The target is a bacterial HPt domain-containing protein.

Target sequence: MSNLAACDYSEAMQRVGGDFALLSQVLVIFLDEMPKMKVAIRKNAEEGNSRLLWNESHKMKGAAGHFGGAELVHILEQIEACAKKDDFPAVIGLLTSLTQAVERFKACVSQWQNTPGNTVIV

Starting nanobody, numbered sequentially along the chain: QVQLQESGGGLVQAGESLRLSCAASGGTSSIYLMGWFRQAPGKEREFVASINSRGIPTYAMDFVKGRFTISRDNSKNTLYLQMNSLKPEDTAVYYCAATDRIGFRLSEEDADYWGQGTQVTVSS

The two are predicted to dock like this:
């Protein structure tokens, strides 16, 4: 089984320079956008739009990386690679794995509100 | 294709204010981050400020805090930089930039779209 992290609080905090309020605000934005990104990936794979498929996968990968979402990054890298080869059936085959990784990511980041040292959420 | 056009630069005396504008056109509904960079003569281009689609700003820590305010009018697809208490050290070409990538601030590496720049000159 993969041991890739679903999220990484220490990595994410280092990237924002210790600004938990900014981290939380951008995390909310990403969580709100994830359903639309998943829909766009499926749609572009079904329609054979390799450029748009790659672009959406790349955007989601970059966003996940900000929060240490190594599992999401790995799956999205696989989707990017398939998009470059126009292997749309392979992308469709990865969507269950993507959905499961999204759920693990959500569960992981939901714990960040209780992390010791967080004193300001405005 | 997103296109960015800066305006509002000029020559001012130290202590005065300027407001820069950046008009965005073409496919702008997907822009997540917009921001300003500047490049003084003989120096590397540096981050000034960015603002996300929800209106949350991030400022460069060391030199603009308190004097500059970034804002965004989504109905006009326009980005602003209000620059108060200008100093000769603020003399630079100011560039508008944008990306549709989610992030904490606009990084030069992630900026997909750039304007041509507007000159700000502050005399002592």
């Amino acid at each position: 089984m993969s041991n890739l992290a679903a999220c990484d609080y220490s990595e994410a905090m280092q990237r924002v320079g210790g600004d938990f309020a900014l981290l939380s605000q951008v995390l909310v934005i990403f969580l709100d956008e994830m359903p639309k990104m998943k829909v766009a990936i499926r749609k572009n794979a079904e329609e054979g739009n390799s450029r748009l498929l790659w672009n959406e996968s790349h955007k989601m990968k970059g966003a996940a990386g900000h929060f240490g979402g190594a599992e999401l990054v790995h799956i999205l890298e696989q989707i990017e690679a398939c998009a470059k080869k126009d292997d749309f059936p392979a992308v469709i085959g990865l969507l269950t794995s993507l959905t499961q990784a999204v759920e693990r990511f959500k569960a992981c980041v939901s714990q960040w509100q209780n992390t010791p040292g967080n004193t300001v959420i405005v | 294709q997103v296109q960015l056009q800066e305006s509002g630069g000029g020559l001012v005396q130290a202590g005065e204010s300027l407001r820069l504008s950046c008009a965005a056109s073409g496919g702008t509904s997907s822009i997540y981050l917009m921001g300003w960079f500047r490049q003084a003569p003989g120096k590397e281009r540096e981050f000034v400020a960015s603002i996300n689609s929800r209106g949350i700003p991030t400022y460069a820590m060391d030199f603009v805090k308190g004097r500059f305010t970034i804002s965004r009018d989504n109905s006009k697809n326009t980005l602003y930089l209000q620059m108060n208490s200008l100093k000769p050290e603020d003399t630079a070409v100011y560039y508008c930039a944008a990306t549709d990538r989610i992030g904490f601030r606009l990084s030069e590496e992630d900026a997909d779209y750039w304007g041509q720049g507007t000159q700000v000159t502050v005399s002592s």

All structures and effects on binding described here are computed rather than measured.

## Trial 1: I102M and F104L

Both mutations are in the binder's CDR3. I102 packs against target I29, F30, E33 and A63, with a backbone hydrogen bond to H66, while F104 sits among target R15, V16, L22, L23, V26, H66 and F67. In the prediction, the pair seems to diminish affinity sharply. No reliable pose emerges, so the new contacts cannot be read, and the starting design remains the template.

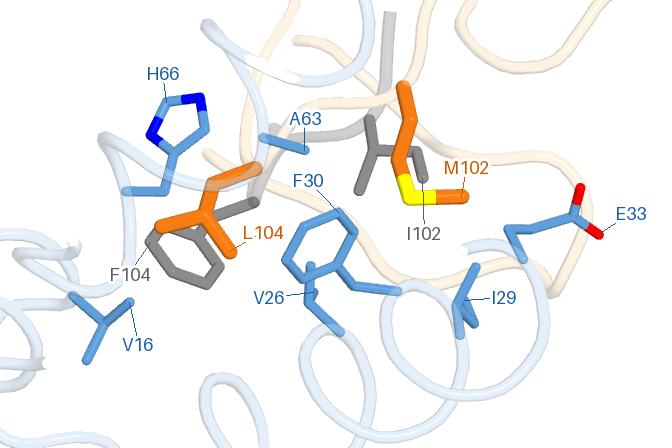
I102M and F104L near target V16, V26, I29, F30 and H66, with old side chains gray, new ones orange and target residues blue. These views use one predicted model apiece and draw its polar contacts as dashes; the text follows the consensus of the predictions, so the two can differ.

## Trial 2: R101H and G103N

In CDR3, R101 only grazes target H58, and G103 grazes target V26 and H66. The variant is predicted to be affinity-enhancing and becomes the template. H101 now packs on target K59, N103 keeps the same light contacts, and binder F104 loses target R15. Histidine may suit the neighboring lysine better than a positively charged arginine, though either mutation could be responsible.

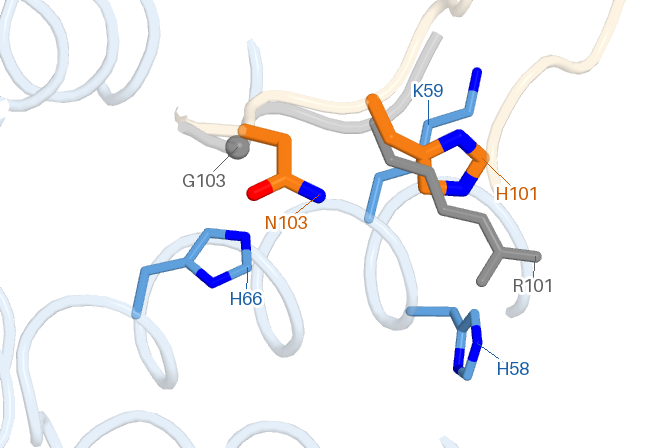
R101H and G103N with target H58, K59 and H66.

## Trial 3: S53G

S53, in CDR2, just brushes target I29. With glycine here, the model gives a looser binder than the template. G53 has no stable contact, although binder R54 gains a salt bridge to target D32. The contacts hardly explain the loss; glycine may make the loop too flexible.

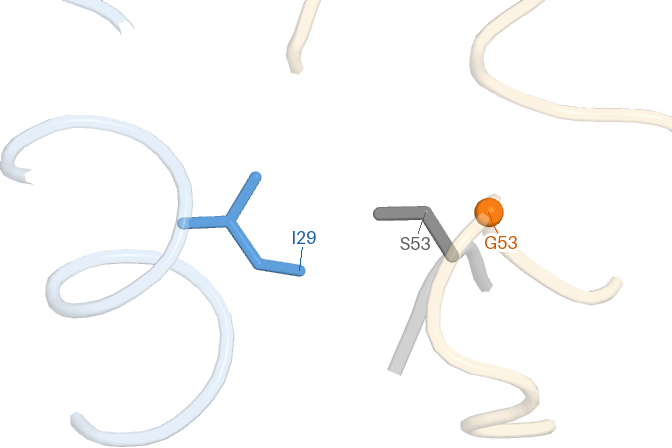
S53G beside target I29.

## Trial 4: I102Y

This mutation replaces only the isoleucine lying against target I29, F30, E33 and A63. It appears to impair predicted binding severely. Y102 reaches target M37 and K59 but gives up F30 and the backbone hydrogen bond to H66, and binder Y32 loses target E33. The ring is probably too large to sit where isoleucine does.

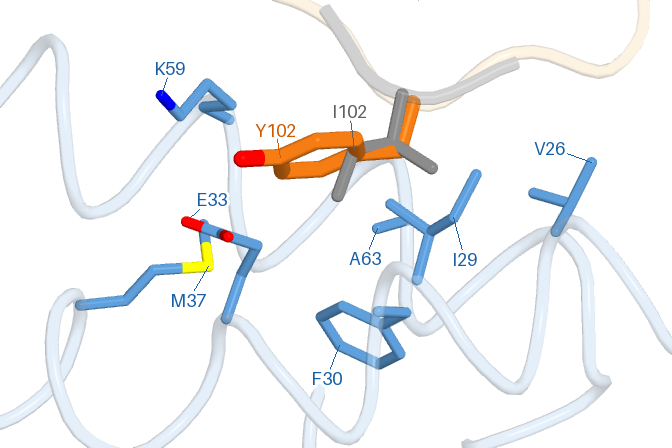
I102Y with target I29, F30, E33, M37, K59 and A63.

## Trial 5: I102L and F104L

Leucine replaces both I102 and F104, the CDR3 residues covering the hydrophobic surface around target V26 and F30. The result is a predicted loss of affinity. L102 keeps its backbone hydrogen bond but loses target E33. L104 picks up target R15 while letting go of L22, L23 and F67. Hydrophobicity alone seems insufficient, with leucine covering less of this surface than phenylalanine.

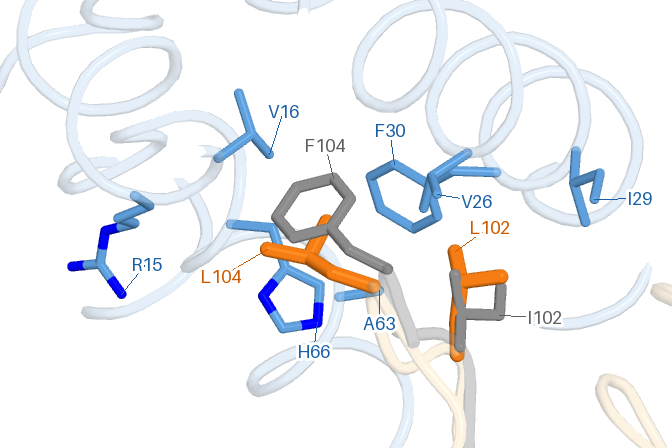
I102L and F104L with target R15, V16, V26, I29, F30, A63 and H66.

## Trial 6: I102M and N103K

I102 changes along with its neighbor N103, which lightly touches target V26 and H66. Carrying both mutations, the binder is probably weaker than the template, according to the model. M102 trades target E33 for V26, binder Y32 also loses E33, and K103 remains peripheral. New contacts from binder R54 to target D32 and binder R105 to target L22 do not compensate. Flexible methionine may fit less snugly, but the lysine could contribute too.

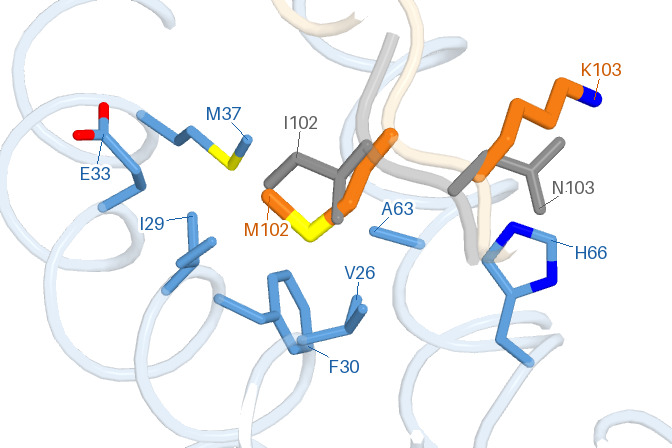
I102M and N103K with target V26, I29, F30, E33, A63 and H66.

## Trial 7: D100S and I102V

D100, in CDR3, forms a salt bridge with target K59, and I102 spans target I29 to A63. Together the mutations seem to diminish computed affinity. S100 offers K59 only a hydrogen bond, and V102 keeps just target A63 and the backbone bond to H66. Both the lost charge pair and the reduced packing are plausible causes.

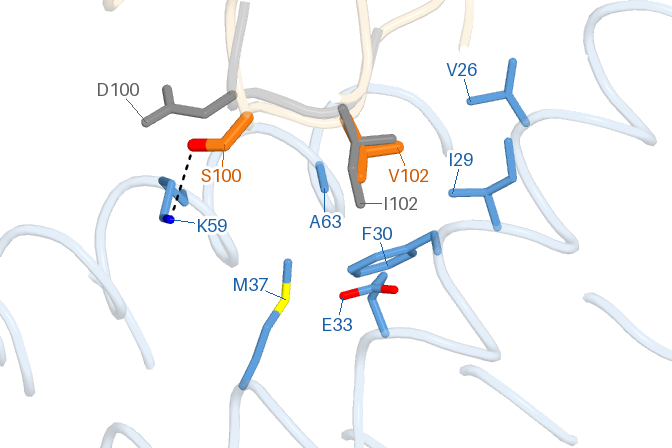
D100S and I102V with target I29, F30, E33, K59 and A63.

## Trial 8: R54I and D100W

R54, in CDR2, lies across target V28 and I29, while D100 pairs with target K59. The variant is predicted to be strongly affinity-lowering. I54 retains only I29, and W100 packs on target N55 and K59 with no salt bridge. Binder H101 loses K59 and binder I102 loses I29, suggesting that the bulky tryptophan disturbs CDR3.

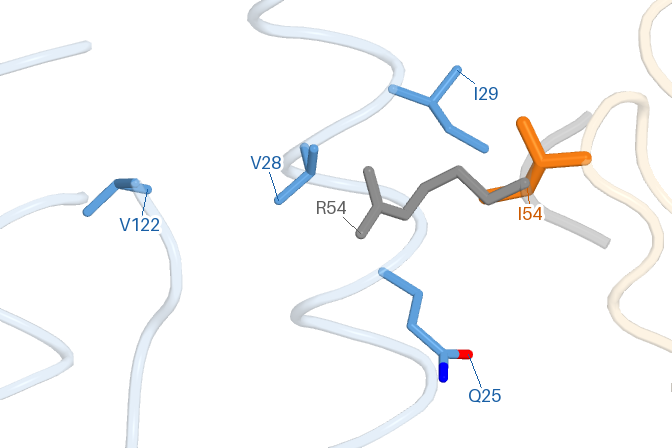
R54I with target Q25, V28 and I29.

## Trial 9: R54Q and I102V

Both R54 and I102 rest on target I29, and both are shortened here. The modelled binder is far looser than the template. Q54 keeps I29 but loses target V28, and V102 again packs only on target A63. Thinning the packing on this helix from two sides probably accounts for the drop.

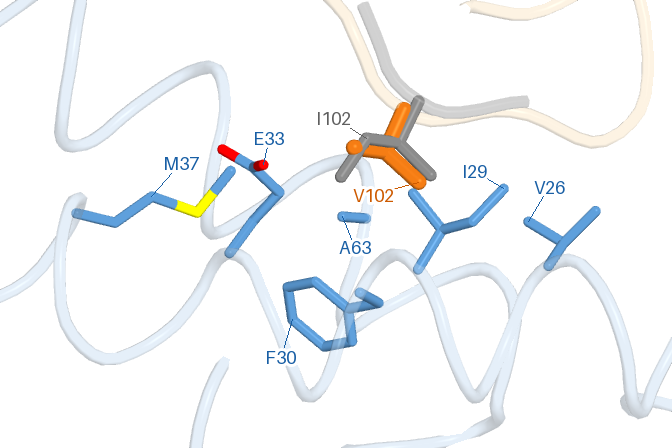
I102V with target I29, F30, E33 and A63.

## Trial 10: R54I and I56L

In CDR2, R54 covers target V28 and I29, and I56 touches target Q25. The pair appears to impair binding in the model. I54 exchanges V28 for Q25, and L56 adds target L22. The added contacts bring no net benefit, perhaps because isoleucine lacks arginine's reach and charge.

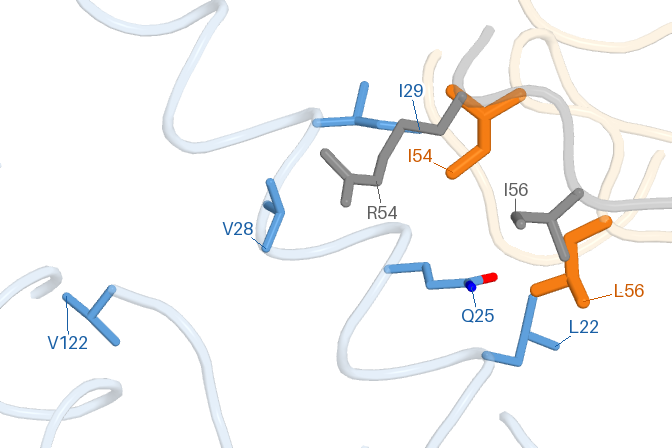
R54I and I56L with target L22, Q25, V28 and I29.

## Trial 11: Y32N

The binder's Y32, in CDR1, packs on target I29 and E33 and hydrogen-bonds to E33. The outcome is approximate parity in predicted affinity, and the template keeps its tyrosine. N32 only skims I29, while binder D100 gains packing on target K59. The tyrosine's contacts seem dispensable, so their loss in earlier trials was probably not the main problem.

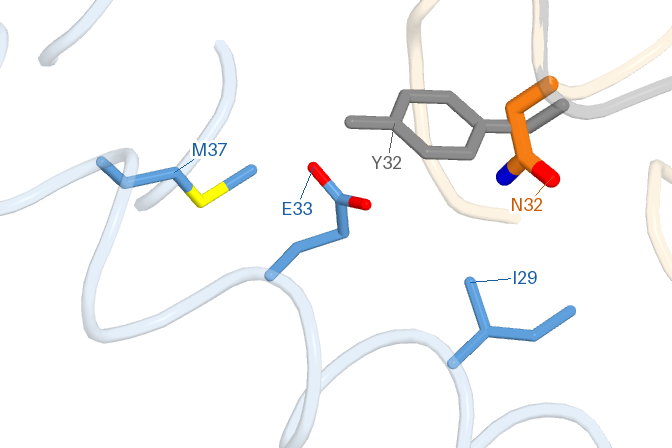
Y32N with target I29, E33 and M37.

## Trial 12: N52E and I102W

N52, in CDR2, packs on target I29, as does I102. Carrying these mutations, the binder is expected to be much weaker than the template. The model finds no dependable pose. Tryptophan may overfill the site, as tyrosine seemed to, and glutamate may be unwelcome near the acidic target D32 and E33.

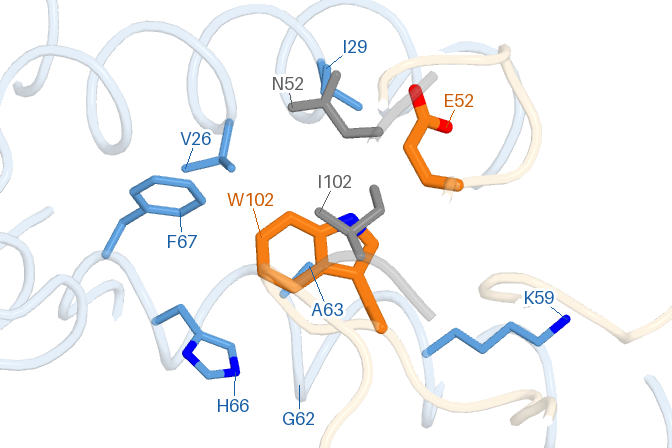
N52E and I102W with target V26, I29, K59, A63, H66 and F67.

## Trial 13: R54G and F104M

R54 contacts target V28 and I29, and F104 nestles among target V16, L22, L23, V26, H66 and F67. The pair seems to diminish modelled affinity greatly. G54 merely grazes target Q25, whereas M104 keeps all those partners except H66. The contacts point more toward the missing arginine, but the lost aromatic ring may matter too.

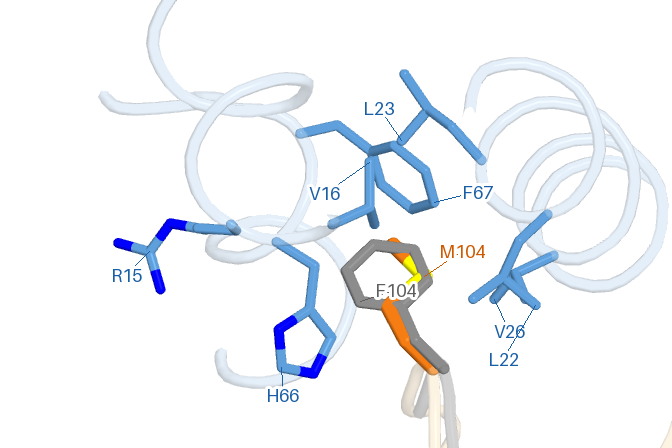
F104M with target V16, L22, L23, V26, H66 and F67.

## Trial 14: S53G and I102F

S53 and I102 both border target I29, the serine only lightly. This variant is predicted to be strongly affinity-lowering. G53 again has no stable contact. F102 shifts toward target V26, H66 and F67, leaving I29 and E33, and binder H101 loses target K59. The drop exceeds that of S53G alone, suggesting another poorly fitting ring at 102.

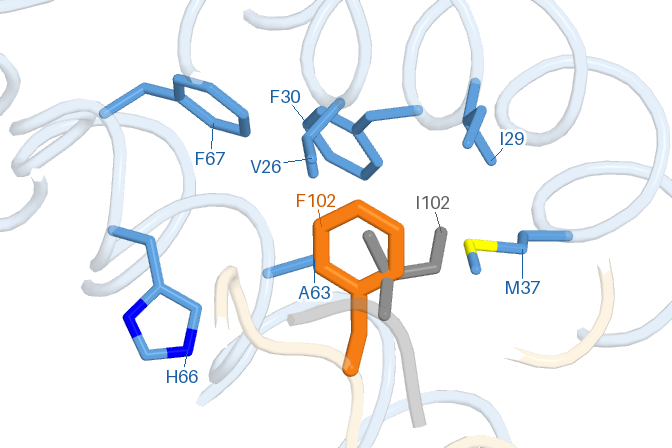
I102F with target V26, I29, F30, A63, H66 and F67.

## Trial 15: R54W

This time R54, lying over target V28 and I29, changes by itself. The computed result is a looser binder than the template. W54 packs only on I29, and binder Y32 loses target E33. A rigid ring apparently cannot replace a long, flexible, positively charged side chain near target D32.

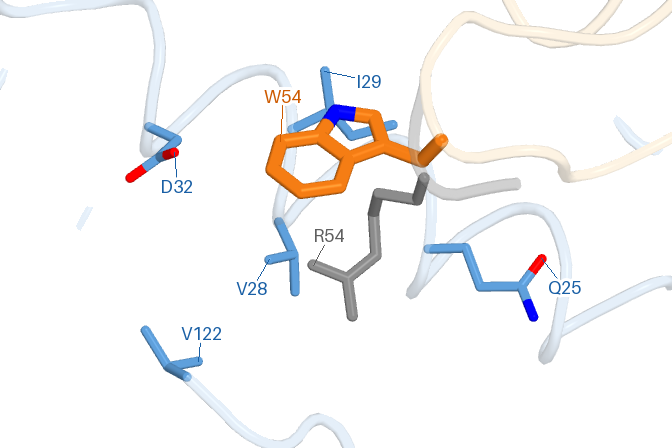
R54W with target Q25, V28, I29 and D32.

## Trial 16: I56Y

I56 packs only on target Q25. Tyrosine appears to improve predicted binding, and this variant becomes the template. Y56 packs on target A21, L22 and Q25 and hydrogen-bonds to D19 in a target loop, while binder R54 gains Q25. The ring probably extends the buried surface and carries its hydroxyl within reach of the aspartate.

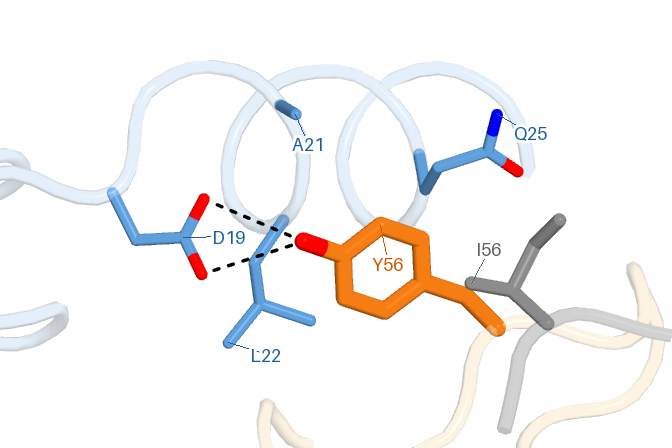
I56Y with target D19, A21, L22 and Q25.

## Trial 17: L33I and S53L

The binder's L33, in CDR1, has no stable target contact, and S53 brushes target I29. The pair gives a predicted affinity gain and is kept. Neither residue adds a contact, but binder R105 gains a hydrogen bond to the backbone of target V16, and binder N103 loses packing on target H66. The effect may be indirect, through loop shape, and cannot be assigned to either mutation.

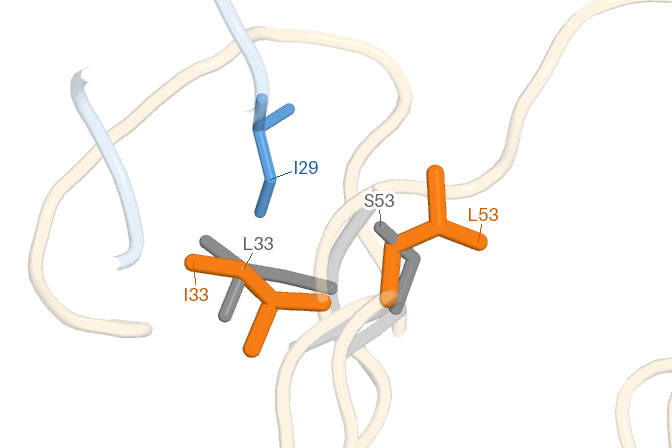
L33I and S53L with target I29.

## The final design

The best design carries L33I, S53L, I56Y, R101H and G103N. Its interface is modelled with confidence, and it is predicted to bind far better than the start.

Final sequence: QVQLQESGGGLVQAGESLRLSCAASGGTSSIYIMGWFRQAPGKEREFVASINLRGYPTYAMDFVKGRFTISRDNSKNTLYLQMNSLKPEDTAVYYCAATDHINFRLSEEDADYWGQGTQVTVSS

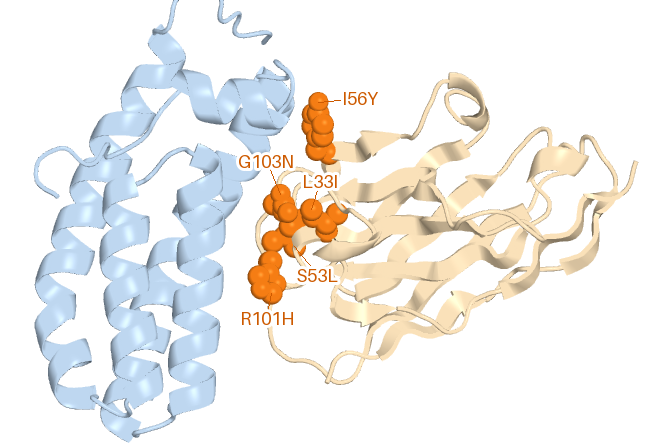
The final complex, with the target pale blue, the binder pale orange and the side chains that differ from the start as orange spheres.

## What the target wants

The predictions favor a binder that covers the target's hydrophobic helical surface with closely fitted CDR3 side chains. Isoleucine at 102 lies against target I29, F30 and A63, with its backbone bonded to H66, and phenylalanine at 104 fills the patch around target V16, L22, V26 and F67. Every variant altering either fares worse, although only I102Y was tested alone.

Around this core, the model favors aspartate at 100 paired with target K59, arginine at 54 across target Q25, V28 and I29, and tyrosine at 56 reaching target D19. H101 with N103, and I33 with L53, are supported only as pairs, while binder position 32 tolerates asparagine.

The predictions argue most clearly against aromatic rings at 102, glycine at 53 and tryptophan at 54. Less directly, they also argue against shortening 102, removing the ring at 104 or giving up the negative charge at 100.